# Side-chain recognition between a minibinder and a DUF4258 protein

The target is a bacterial DUF4258 domain-containing protein: MDILTIRKKIAAGNFNIVDHALTEAFKDGISVNDIIYCINNGKIIETYPSRKRCLIFSMLNLDIPLHVAVDYSSEEIDIMTAYIPDSRSWIKFQIRKRGKK

The starting design is an 85-residue minibinder: SLREREREALEYISWLKEQILAYKNGNVNEAKIIAKNVHETASKFPKFSEIARLANALANAKSVEEARRLIDELYRAVDEAMRRQ

Co-folded model of the target and the binder:
């Protein structure tokens, strides 16, 4: 699934936001508009083909990164989670850090 | 407790109402999608039956004009519930 197809589905209203994603956003002070902005302006940084999911990253402004997980297993896109990535777990908020022994 | 869960639900619904309002004069499809989430949460509580009814109507609105009217109605219903809390 490419980002342009995801964006077309968002623009057409062919998506849902699962309640878990909205409650996380509420707790973190992230608006629905921030989530949509991330999809429309970000890039796919990880793909999980077996679950038909991908992870999208954008900077909301100069200092707030956002990750949005999207499920594309059905006709409508499901926004599954949104969170501010931890800099201890991600290089430049985009590359997952591997566990070092 | 039920009273605590009602308070938490209403605070979340109030936040969703603000997200919906942000789309009133823009793409109302976004407001209709968020209205599904209001309906889902409000439907768990008989106390919020009017909010649930309005949210369902908004989610199924057939025109932009109907959607905008229902956004305003939903906003007032949630504000009234918050005031009575």

The site combines helical target residues, including Asp19, Leu22, Phe26 and Val32, with a strand running from Phe15 to Ile17. The binder's first helix faces it with Tyr12, Trp15, Leu16, Gln19 and Tyr23, and its second with Glu30, Ile33, Ile34, Lys36, Asn37 and Glu40.

All structures and effects on binding described here are computed, not measured. Each variant is compared with its parent, the best design up to that point.

## 1. E11A

The modelled interaction gets much weaker. Binder Glu11, in the first helix, only grazes target Phe26, yet the alanine variant has no reliable bound position. So slight a contact does not explain the loss.

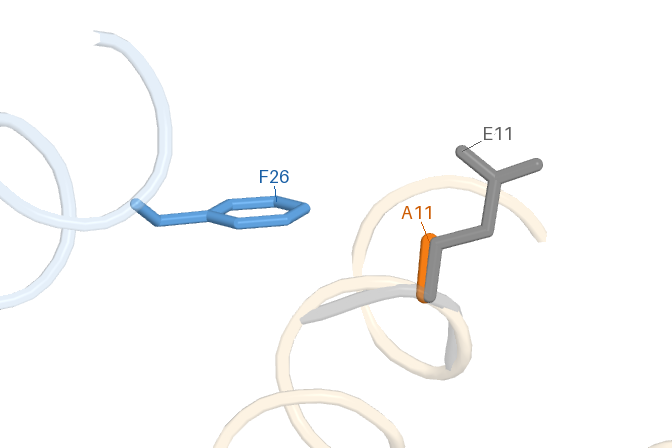
E11A overlaid on the parent's pose, with the old side chain in gray, the new one in orange and target Phe26 in blue. Dashes in these pictures mark polar contacts in a single prediction; the description keeps to bonds found in a majority of the models.

## 2. W15V

Valine greatly weakens the modelled interaction. Binder Trp15 lies against target Leu22, Ala25 and Phe26, and the variant cannot be placed with confidence. A short, branched side chain probably cannot span the nonpolar patch that the indole covers.

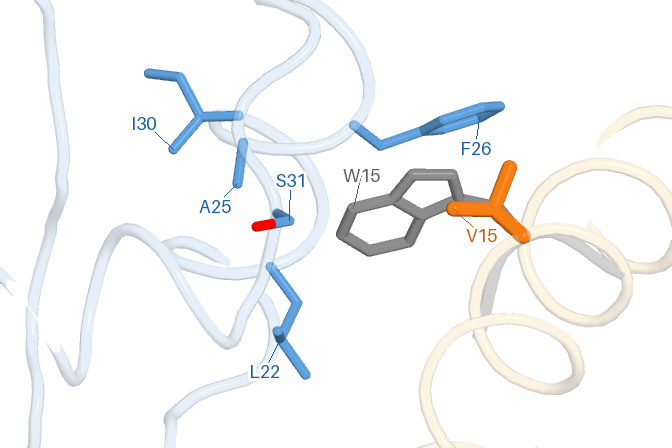
W15V overlaid on the parent's pose, near target Leu22, Ala25 and Phe26.

## 3. N37V

The modelled interaction becomes far weaker. Binder Asn37, in the second helix, hydrogen-bonds to target Asp19 and the Ile17 backbone while touching Leu22. Valine retains only the Leu22 contact, and binder Ile33 loses touch with target Gly13. The likely cost is a nonpolar group beside a carboxylate that has lost a partner.

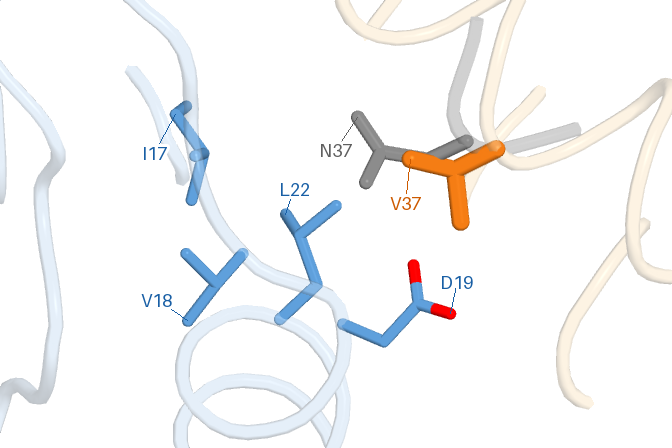
N37V beside target Ile17, Asp19 and Leu22.

## 4. Q19F

This substitution leaves the modelled interaction much weaker. Binder Gln19, in the first helix, rests against target Ser31 and Val32 and hydrogen-bonds to the Val32 backbone. A phenyl ring is bulkier and cannot form that bond, and no dependable complex emerges.

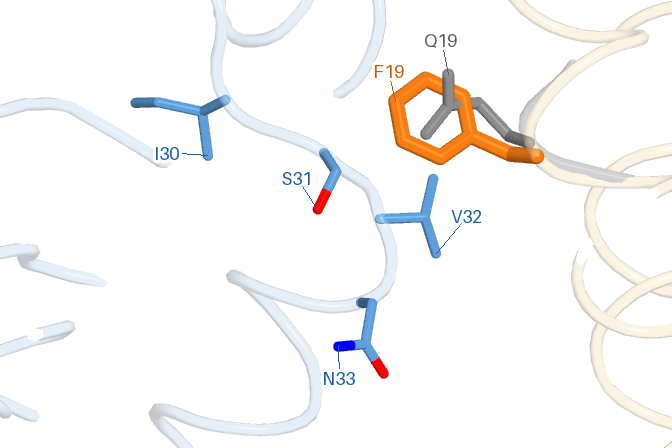
Q19F overlaid on the parent's pose, near target Ile30, Ser31, Val32 and Asn33.

## 5. Q19M

With methionine, the modelled interaction is again far weaker, and the binder's placement is uncertain. Methionine is flexible and close to glutamine in size, so bulk alone is an unlikely explanation. Both replacements lack the amide, which suggests that its bond to the target Val32 backbone matters.

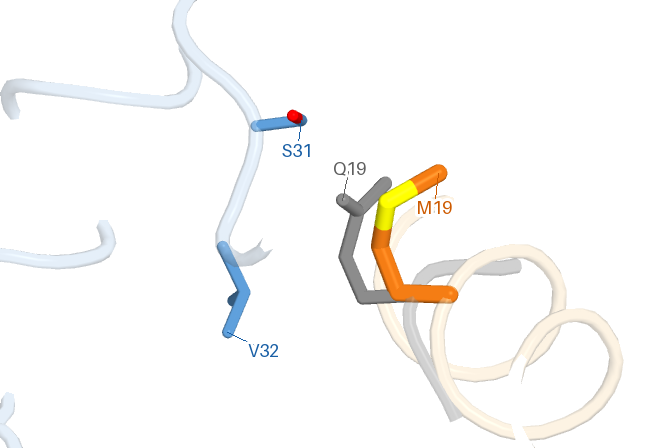
Q19M beside target Ser31 and Val32.

## 6. N37Y

The modelled interaction weakens sharply. No trustworthy arrangement replaces the one in which binder Asn37 meets target Ile17, Asp19 and Leu22. Tyrosine can donate a hydrogen bond, but its ring probably needs too much room. The starting design remains the parent.

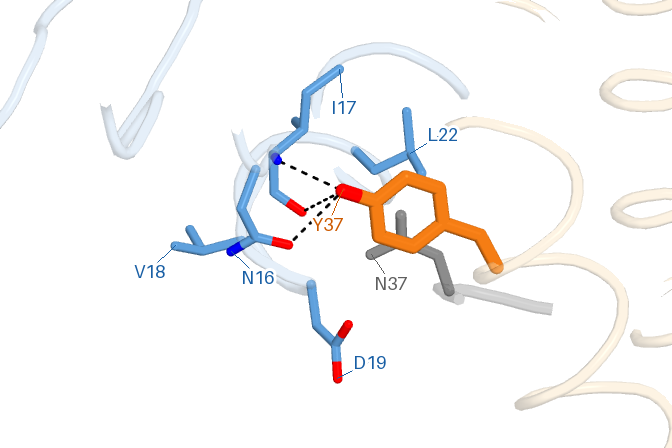
N37Y among target Asn16, Ile17, Asp19 and Leu22.

## 7. N37S

The modelled interaction gets stronger, and this variant becomes the parent. Serine keeps the hydrogen bond to target Asp19 while giving up the Ile17 backbone bond and the Leu22 contact. Meanwhile, binder Ile33 gains contact with target Ile17 and loses it with Gly13.

Taken together, the variants at position 37 suggest a need for a small polar partner for Asp19. Serine may also let the second helix settle better against the target strand.

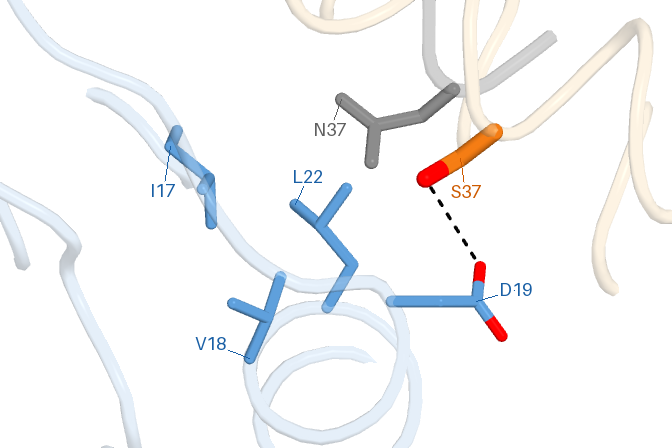
N37S beside target Ile17, Asp19 and Leu22.

## 8. L16F

Phenylalanine makes the modelled interaction much weaker. Binder Leu16, in the first helix, sits against target Leu22, whereas the variant has no well-defined binding mode. Both side chains are hydrophobic, so the difficulty is probably size or shape.

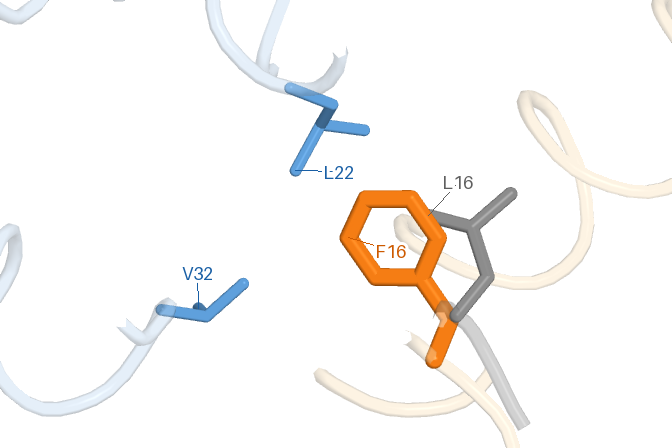
L16F overlaid on the parent's pose, near target Leu22 and Val32.

## 9. Y23Q

The modelled interaction is essentially unchanged, and the parent stays. Binder Tyr23, late in the first helix, touches target Val32 and hydrogen-bonds to Asn33. Glutamine keeps a bond to Asn33 without touching Val32, suggesting that the ring's packing adds little.

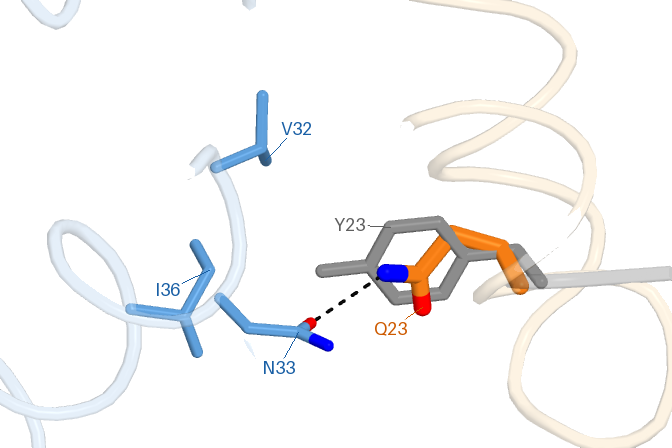
Y23Q beside target Val32, Asn33 and Ile36.

## 10. E11A

In the parent carrying Ser37, this substitution weakens the modelled interaction and is not kept. Glutamate and alanine both merely brush target Phe26, so the contacts again offer no explanation. An effect of charge over a longer range is one possibility.

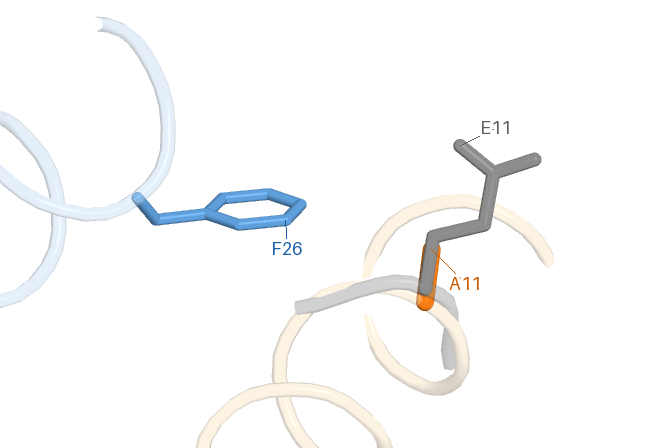
E11A near target Phe26.

## 11. E30I

A stronger modelled interaction results, and the parent now carries N37S+E30I. Both glutamate and isoleucine at this second-helix position lie against target Phe15, but a hydrocarbon plausibly suits the ring better than a carboxylate, which is costly to strip of water.

Binder loop residue Asn27 also gains a hydrogen bond to the target Ala11 backbone, while binder Tyr23 loses contact with target Val32. Some of the benefit may therefore come from a small rearrangement.

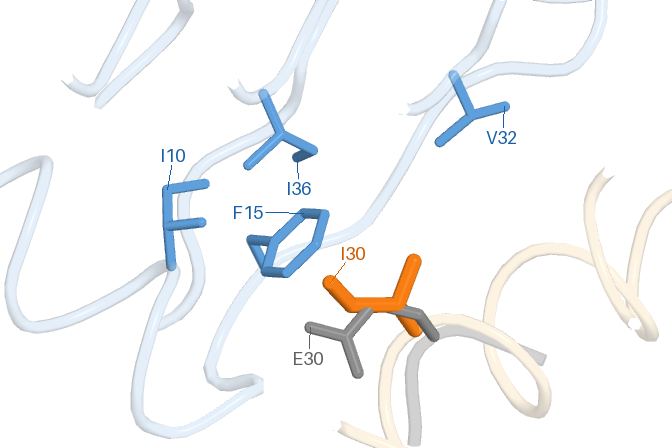
E30I among target Ile10, Phe15, Val32 and Ile36.

## 12. S14G

The modelled interaction holds about level, so glycine is not adopted. Neither residue at this first-helix position makes a lasting contact with the target. Glycine often destabilizes helices, but no penalty is evident here.

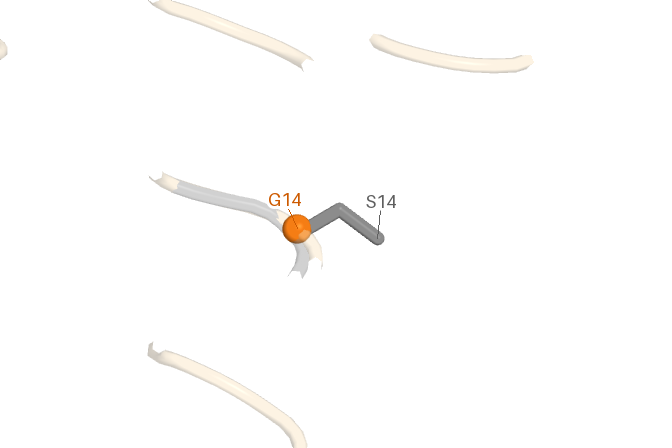
S14G, with no target residue near enough to be drawn.

## 13. W15Y

Tyrosine leaves the modelled interaction about the same, and the parent keeps Trp15. The new ring retains contact with target Ala25 and Phe26, loses Leu22 and adds a hydrogen bond to the Ile30 backbone. Elsewhere, binder Tyr12 and Tyr23 gain packing against target Asp19 and Val32 respectively, and binder Asn29 parts from target Gly13. Set beside the valine result, this suggests that a large aromatic side chain is what counts.

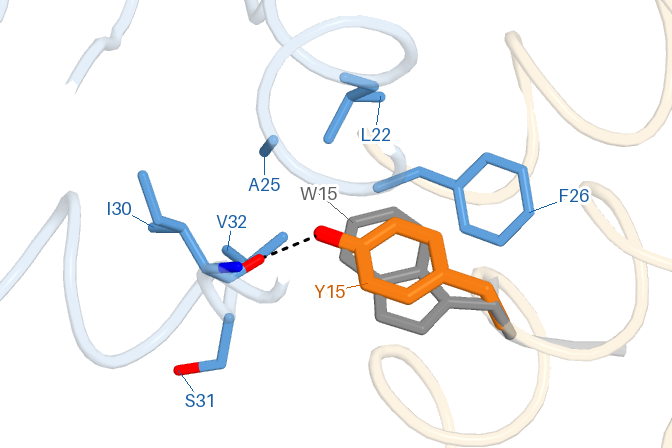
W15Y beside target Leu22, Ala25, Phe26 and Ile30.

## 14. L16D

The modelled interaction is far weaker. Binder Leu16 meets target Leu22 in the parent, but the variant yields no credible placement. Aspartate would put a charge against a nonpolar surface. With the phenylalanine result, this implies that both hydrophobicity and fit matter here.

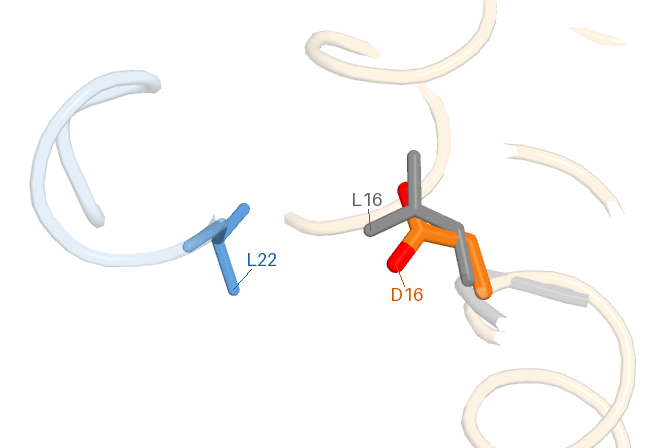
L16D overlaid on the parent's pose, near target Leu22.

## 15. Y23N

There is little change in the modelled interaction, and Tyr23 stays in the parent. Asparagine, like tyrosine, hydrogen-bonds to target Asn33. The position seems to accept polar side chains of quite different lengths.

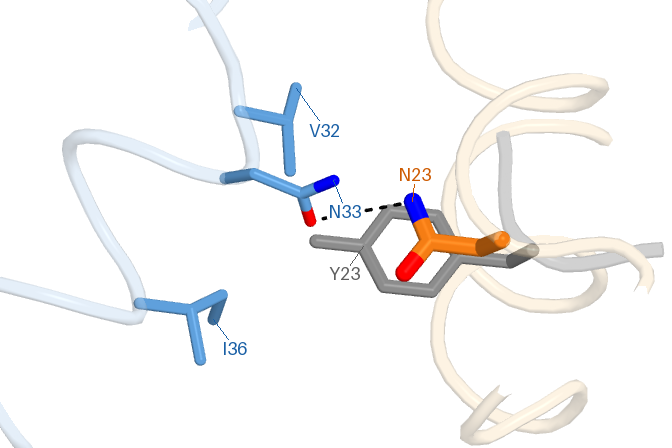
Y23N beside target Val32, Asn33 and Ile36.

## 16. T41Y

The modelled interaction remains much as it was, and the substitution is not carried forward. Binder Thr41, in the second helix, just reaches target Asp19, while tyrosine finds no steady partner.

Binder Tyr23 and Asn29 gain packing against target Asn33 and Ala12 respectively. However, binder Tyr12 loses its hydrogen bond to target Asp19, and binder Ile33 loses contact with target Asn16 and Ile17. These changes may roughly cancel.

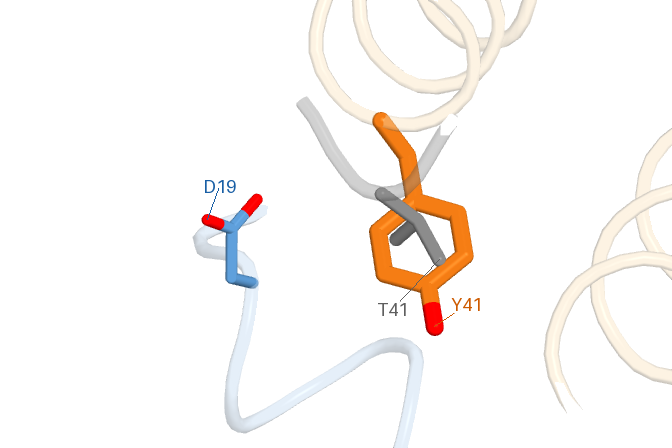
T41Y near target Asp19.

## The best design and what the target favors

The best design carries N37S+E30I: SLREREREALEYISWLKEQILAYKNGNVNIAKIIAKSVHETASKFPKFSEIARLANALANAKSVEEARRLIDELYRAVDEAMRRQ

Its modelled interaction is much stronger than that of the starting design, and its interface is predicted with confidence.

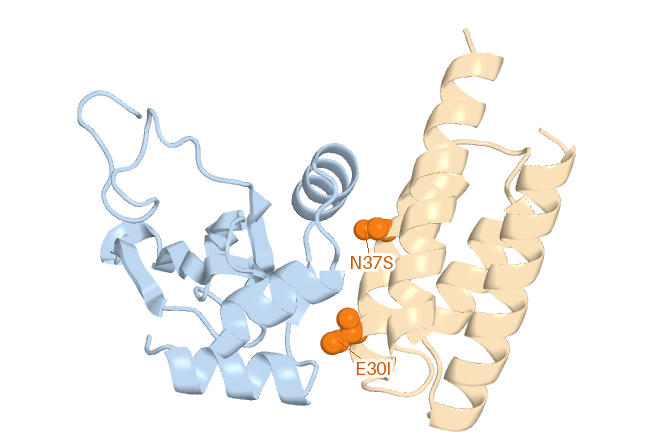
The final complex, with the target in pale blue, the binder in pale orange and the side chains changed by N37S+E30I as orange spheres.

On the binder's first helix, the predictions favor a large aromatic residue at position 15 over target Ala25 and Phe26, leucine at 16 against target Leu22, and glutamine at 19 to reach the target Val32 backbone. They also favor glutamate over alanine at 11, for reasons the contacts do not reveal.

On the second helix, they favor a small hydrogen-bond donor, serine, at 37 for target Asp19, and a nonpolar residue, isoleucine, at 30 against target Phe15. Binder Tyr12, Ile33, Ile34 and Lys36 also line the interface, although no variant tests them. Position 23 accepts several polar partners for target Asn33, and positions 14 and 41 tolerate the substitutions tried.

The predictions disfavor shrinking binder position 15 to valine, placing a ring or a negative charge at 16, replacing the amide at 19 with a nonpolar group, and putting a nonpolar or bulky side chain at 37.